A methionine sits on a helix of the MTH865 family protein from Haloarchaeobius, offering a flexible, oily side chain for a binder to lean on. Here that binder is a nanobody, mutated step by step. Every structure and outcome below is a prediction, with no laboratory measurement behind it.

The target sequence: MDDDAVERELRAQLTAALESAEYPVADPFDLVPAIPGGPQTRFEVGEERYSAMELAVRLADYQSFPYESVDEVVDDVIAAMREEGLL

The starting nanobody: QVQLVESGGGSVQPGESLRLSCQASGRYDWLYSMAWYRQAPGKQRELVARIDFEDSTDYGDSAWGRFTISRDNTRNTVYLQMTSLNVEDTAVYYCNGRSVFPSPSGGGFDYWGRGTQVTVSS

Predicted starting complex, target first:
């Protein structure tokens, strides 16, 4: 229950950060720099908080380019965060 | 792409100080660490100092508490303050930046400056 609420809120935050990219995106240079707040953008995950830079470093091995939509990216980020124990 | 340009090198006498600068341009805001390396003639390149995106620092043995790395985010510049210089500090000093993304030019995850010469002699 609370885990679902945390994921829902995180999904909204990730969508807002990543929707500015021009889809489809073929590589991380077209995706990550498009984040409007840059590397200091924060994502709230329950009581934890991660910066965009921190997530980029920790999730680097989970890339699945190309991405056709923001929803595809967000799904992969959520899955990667679960695998890394961040969610 | 990221470009790194070192400056501040030169010739000094033992016991003197120098401050090296590394100016970053391009997509430098997504570098997760920046560092100074050095290479003396006939020796392998070695880490001098590193600073990561959270301002955590790490120093190589050669620094011996004499060198300080720092960052000025408003100028996109990393510094190496060197004090109590001795002849063994004579080397080419290189700025390094590490990215989470591979370089499109095939250089791996590292970006390197061209280096700046530091010469310590009496």

Residues are numbered sequentially along each chain, not by an antibody scheme. The methionine is target Met53, and the nanobody meets it with Trp30 in CDR1 and Phe53 in CDR2. Trp30 also spreads across target Val32, Pro33, Ile35, Gly38, Pro39 and Ala52, while CDR3 places Phe101 against target Pro28, Phe29 and Val32. Each step mutates the working design, the best nanobody so far.

Q: What happens on mutating valine 100 to tyrosine in CDR3?

A: The variant ranks worse. Val100 rests against Ala56 and Val57 on a target helix, whereas the tyrosine version has no reliably modelled pose. A large ring may not fit this spot, and valine stays.

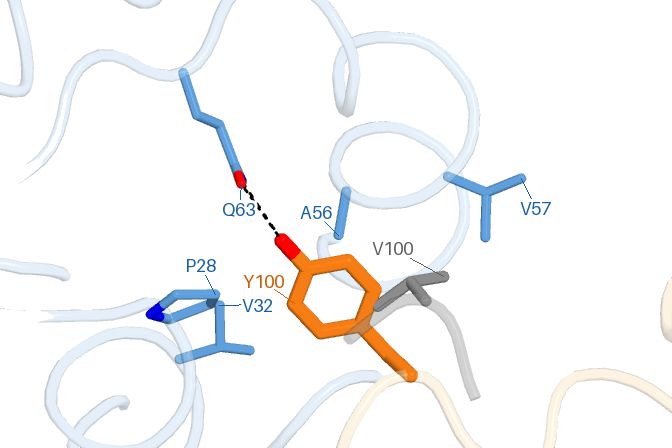
Valine 100 to tyrosine, with the old side chain gray, the new one orange, and target Pro28, Val32, Ala56, Val57 and Gln63 blue. These views use one predicted model apiece and draw its polar contacts as dashes; some don't hold up in repeat predictions, and the text doesn't count them.

Q: How about aspartate 29 to asparagine, phenylalanine 53 to glutamine and proline 104 to leucine, one in each CDR?

A: The combination is predicted to be damaging and is dropped. Beforehand, Asp29 grazes target Pro39 and Met53, Phe53 leans on target Met53, and Pro104 meets target Phe29. Afterwards the nanobody's placement is uncertain, and no single mutation can be blamed.

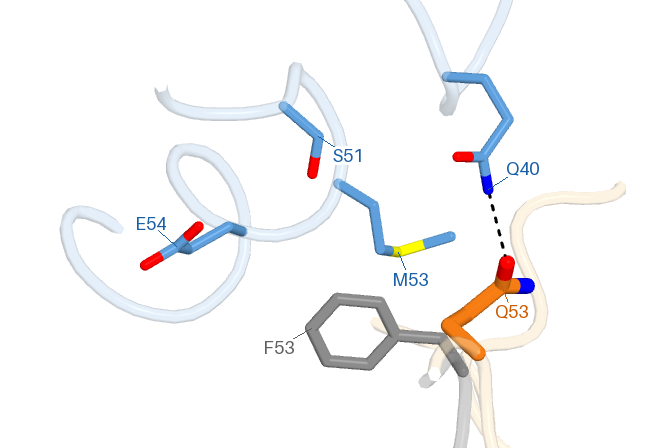
Phenylalanine 53 to glutamine, with target Gln40, Ser51, Met53 and Glu54.

Q: How does valine 100 to methionine fare?

A: Predicted affinity decreases, so valine remains. Its contact with target Ala56 and Val57 gives way to an uncertain pose. Both side chains are hydrophobic, which suggests that compact shape matters here too.

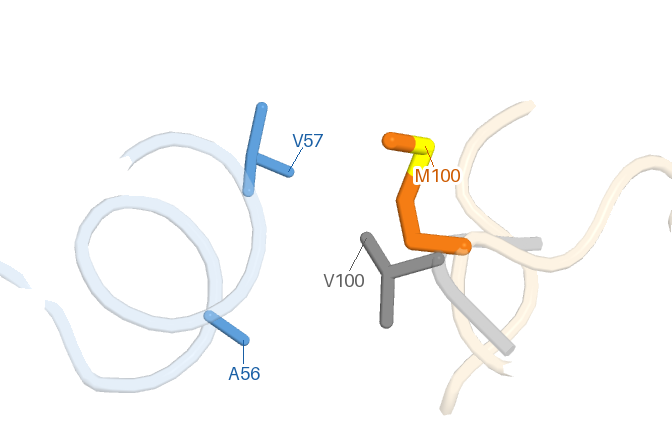
Valine 100 to methionine, beside target Ala56 and Val57.

Q: What about phenylalanine 53 to arginine in CDR2?

A: The calculation disfavors it, and Phe53 is kept. The ring lies against target Met53, a common pairing in proteins, and a charged side chain is probably a poorer partner. No dependable pose emerges to confirm that.

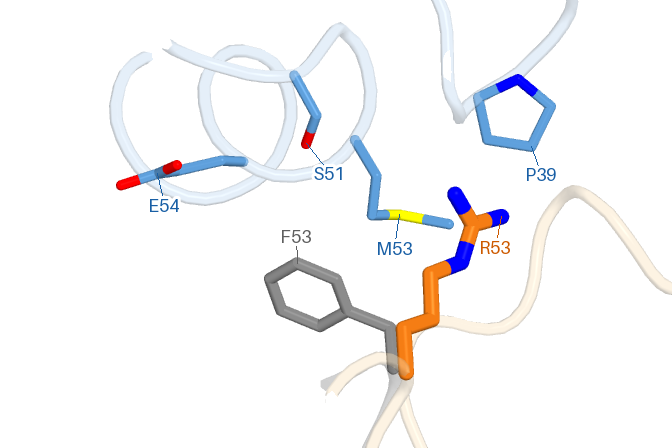
Phenylalanine 53 to arginine, laid onto the earlier design's pose, with target Pro39, Ser51, Met53 and Glu54.

Q: What comes of aspartate 29 to glutamine in CDR1?

A: It is predicted to be tolerated, ranking about the same, and is not adopted. Either residue only brushes target Pro39 and Met53, so the negative charge seems to contribute little at this stage.

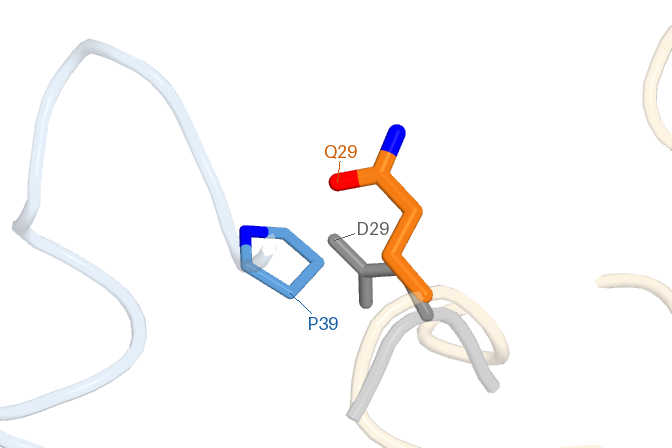
Aspartate 29 to glutamine, near target Pro39.

Q: And tyrosine 32 to histidine, also in CDR1?

A: Predicted affinity increases, and His32 joins the working design. Where tyrosine contacts target Val57, histidine reaches both Val57 and Met53. Binder Phe53 also picks up target Pro39 and Gln40. The smaller ring may let the nanobody settle closer around the methionine.

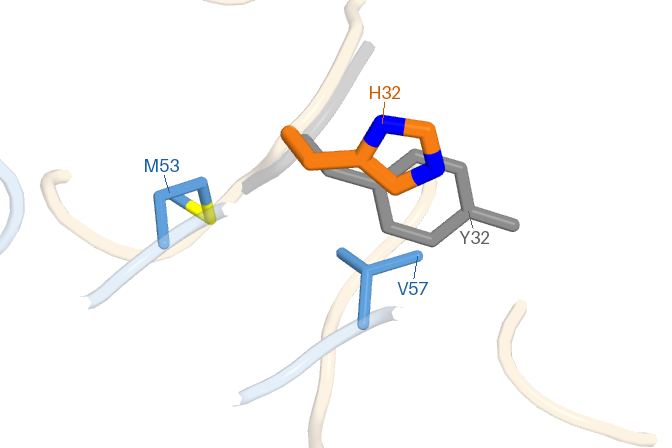
Tyrosine 32 to histidine, with target Met53 and Val57.

Q: With His32 in place, what does aspartate 29 to glutamate do?

A: The ranking is essentially unchanged, and aspartate stays. Glutamate keeps the charge and adds length, but still only skims target Pro39 and Met53.

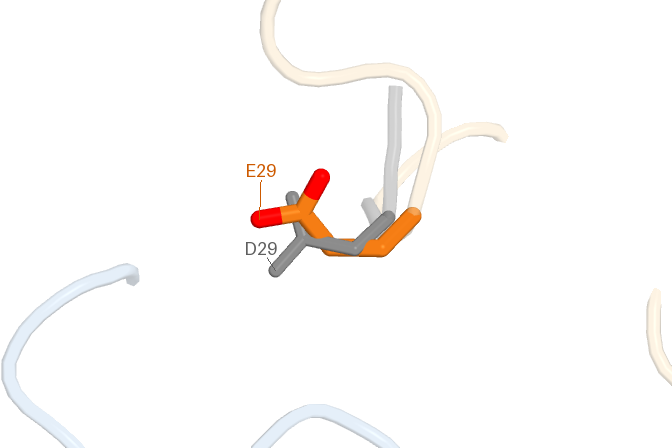
Aspartate 29 to glutamate, with no target residue close enough to draw.

Q: How does the design respond to phenylalanine 53 to aspartate?

A: It ranks worse, so the ring is retained. Phe53 now touches target Pro39, Gln40 and Met53, while the aspartate variant cannot be placed with confidence. With both charges disfavored here, the likely problem is the loss of a broad, nonpolar face.

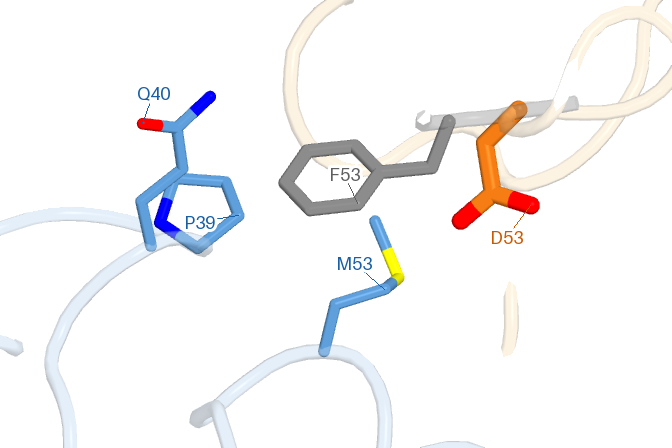
Phenylalanine 53 to aspartate, with target Pro39, Gln40 and Met53.

Q: What about aspartate 29 to glycine?

A: This is predicted to be damaging and is set aside. The light touch on target Pro39 and Met53 shifts to target Phe29. Binder Arg27 gains a salt bridge to target Asp30, but binder Phe53 loses target Pro39 and Gln40. Glycine's flexibility may let the loop rearrange at a cost the salt bridge does not repay.

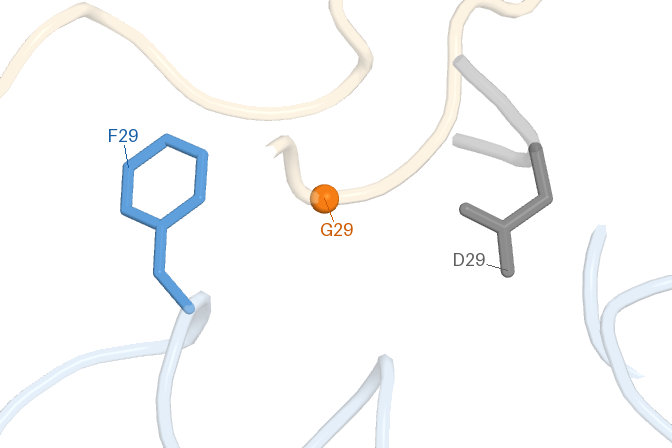
Aspartate 29 to glycine, with the old binder laid onto the new pose and target Phe29 shown.

Q: And aspartate 29 to alanine?

A: Predicted affinity decreases, leaving aspartate in place. Its faint contacts with target Pro39 and Met53 hardly explain this, and the variant has no trustworthy pose. Since glutamine and glutamate are tolerated, a polar side chain may help support the loop.

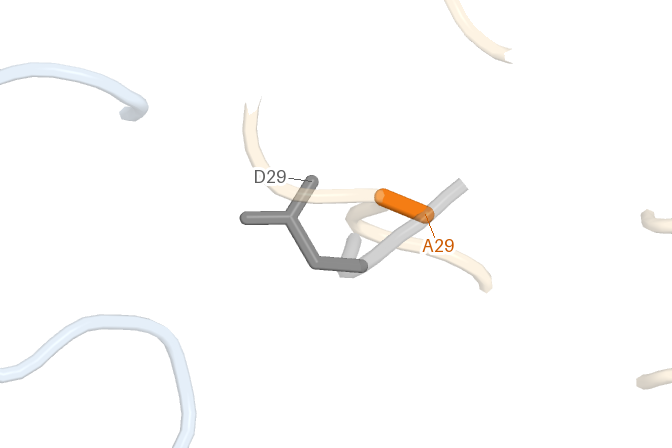
Aspartate 29 to alanine, with no target residue near enough to show.

Q: What follows from combining arginine 27 to tyrosine in CDR1 with serine 99 to valine and valine 100 to proline in CDR3?

A: The trio is favored by the calculation and carried forward. Tyr27 keeps arginine's contact with target Pro33 and adds target Phe29. Val99 reaches that same ring, where serine has no consistent partner. Pro100 covers target Met53, Ala56 and Val57, while the valine it replaces by now touches only Ala56.

Nearby, binder Ser103 hydrogen bonds to target Asp27 and meets target Phe29, and binder Pro104 gains target Pro28. Broader nonpolar coverage plausibly explains the result, but the credit belongs to the group.

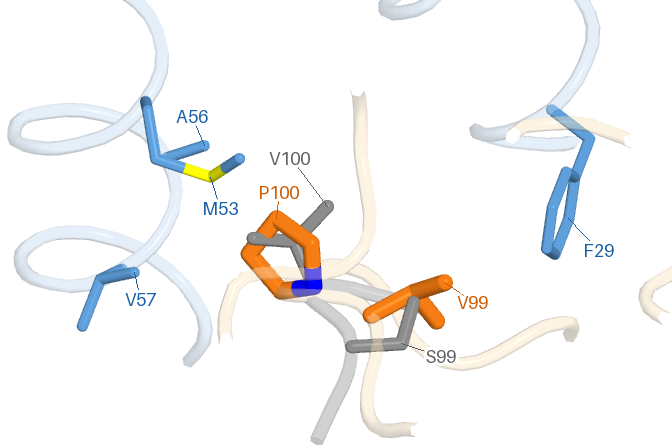
Valine 100 to proline and serine 99 to valine, with target Phe29, Met53, Ala56 and Val57.

Q: How do tyrosine 27 to phenylalanine, aspartate 29 to arginine and phenylalanine 101 to tyrosine fare together?

A: They rank far worse and are discarded. In the working design, Tyr27 lies on target Phe29 and Pro33, Asp29 on target Pro39, and Phe101 among target Pro28, Phe29, Val32 and Pro33. The variant yields no reliable pose. Burying a hydroxyl at position 101 could be costly, as could reversing the charge at 29, but this step cannot separate the three mutations.

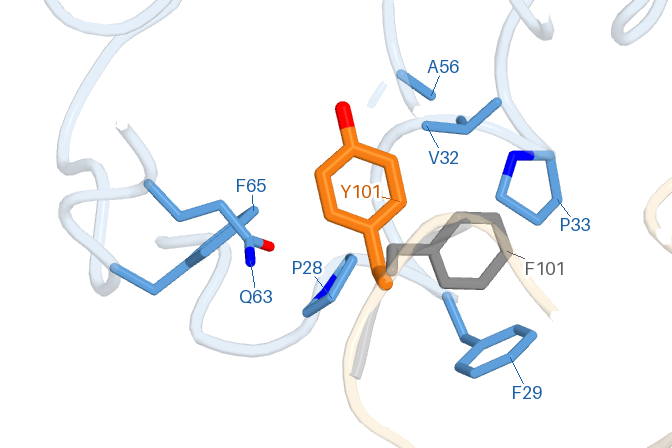
Phenylalanine 101 to tyrosine, with target Pro28, Phe29, Val32, Pro33, Ala56, Gln63 and Phe65.

Q: What does phenylalanine 109 to leucine do in CDR3?

A: Predicted affinity holds about level, and Phe109 stays. Leucine gives up the ring's contact with target Ala60. Binder Phe101 trades target Pro33 for Ala56, and binder Gln1 and Tyr111 leave target Phe29. These contacts appear to be exchangeable at little cost.

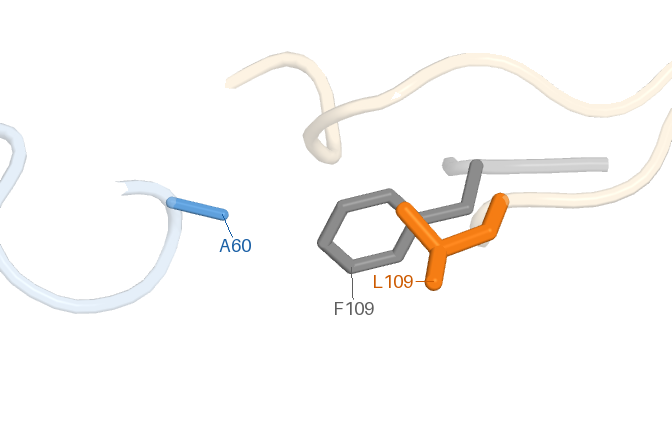
Phenylalanine 109 to leucine, beside target Ala60.

Q: What does aspartate 29 to glutamate do in the current working design?

A: It is predicted to be advantageous, and Glu29 is adopted. Both residues rest on target Pro39, and binder Ser103 loses its hydrogen bond to target Asp27 and its contact with target Phe29, so the contacts do not explain the gain. The same mutation is neutral earlier, suggesting that its value depends on the surrounding sequence.

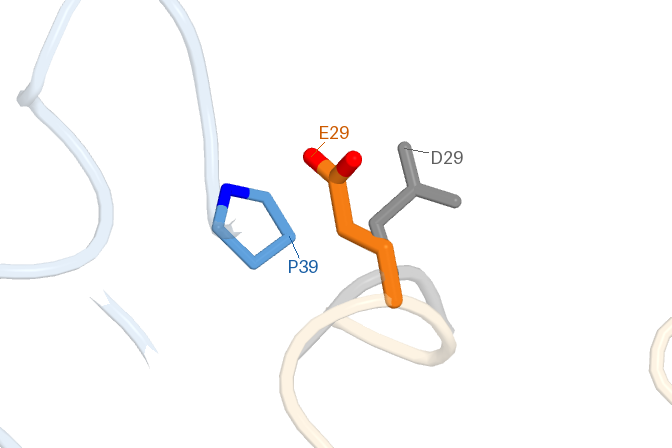
Aspartate 29 to glutamate, beside target Pro39.

Q: How about tyrosine 27 to methionine?

A: The calculation disfavors it, and Tyr27 remains. Both side chains reach target Phe29 and Pro33. A rigid, flat ring may simply fit those two rings better than a flexible chain does.

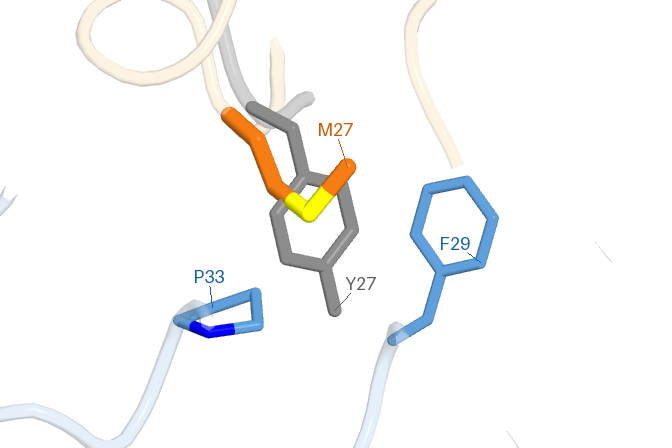
Tyrosine 27 to methionine, with target Phe29 and Pro33.

Q: What happens with phenylalanine 53 to tyrosine?

A: The variant ranks better and becomes the working design. Tyrosine preserves the aromatic contact with target Met53, while binder Trp30 loses target Pro33. The hydroxyl may suit a partly exposed position, though no new contact accounts for the improvement.

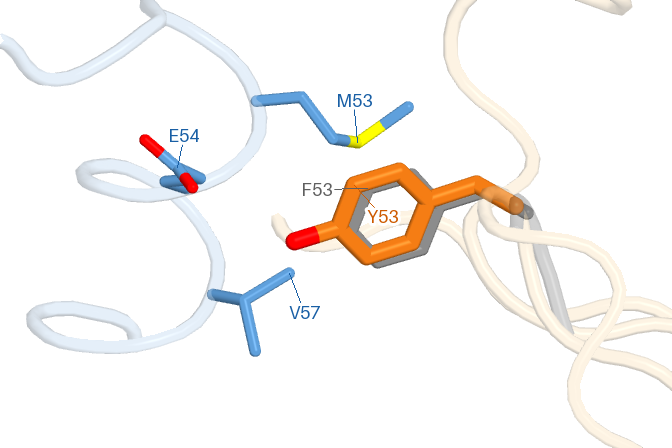
Phenylalanine 53 to tyrosine, with target Met53, Glu54 and Val57.

That design is the best overall and ranks far better than the start, with a confidently predicted interface. Its new residues are Tyr27, Glu29, His32, Tyr53, Val99 and Pro100.

The final sequence: QVQLVESGGGSVQPGESLRLSCQASGYYEWLHSMAWYRQAPGKQRELVARIDYEDSTDYGDSAWGRFTISRDNTRNTVYLQMTSLNVEDTAVYYCNGRVPFPSPSGGGFDYWGRGTQVTVSS

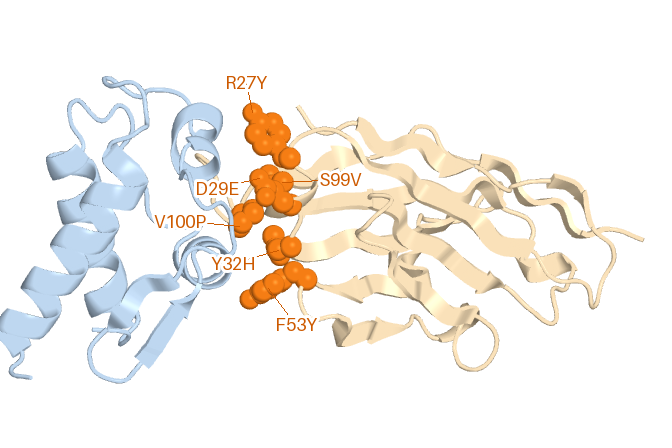
The whole final complex, with the target pale blue, the binder pale orange, and side chains that differ from the start as orange spheres.

The predictions favor a binder that covers two nonpolar patches. Around target Met53, that means the broad ring of Trp30, histidine over tyrosine at binder position 32, an aromatic residue at 53, preferably tyrosine, and a compact one such as proline at 100. Around target Phe29, the favored design supplies Tyr27, Val99, Phe101 and Phe109, though leucine is tolerated at 109. Binder position 29, beside target Pro39, does best with glutamate.

Elsewhere, binder Pro102 meets target Gln63 and Phe65, and the backbone of binder Gly107 hydrogen bonds to target Asp61. Like Trp30, these residues are never mutated, so their importance is inferred from the model. Also untested is a possible repulsion between binder Glu54 and target Glu54.

On the binder, the predictions argue against long or bulky side chains at 100, charge at 53, glycine or alanine at 29, and trading the ring at 27 for methionine.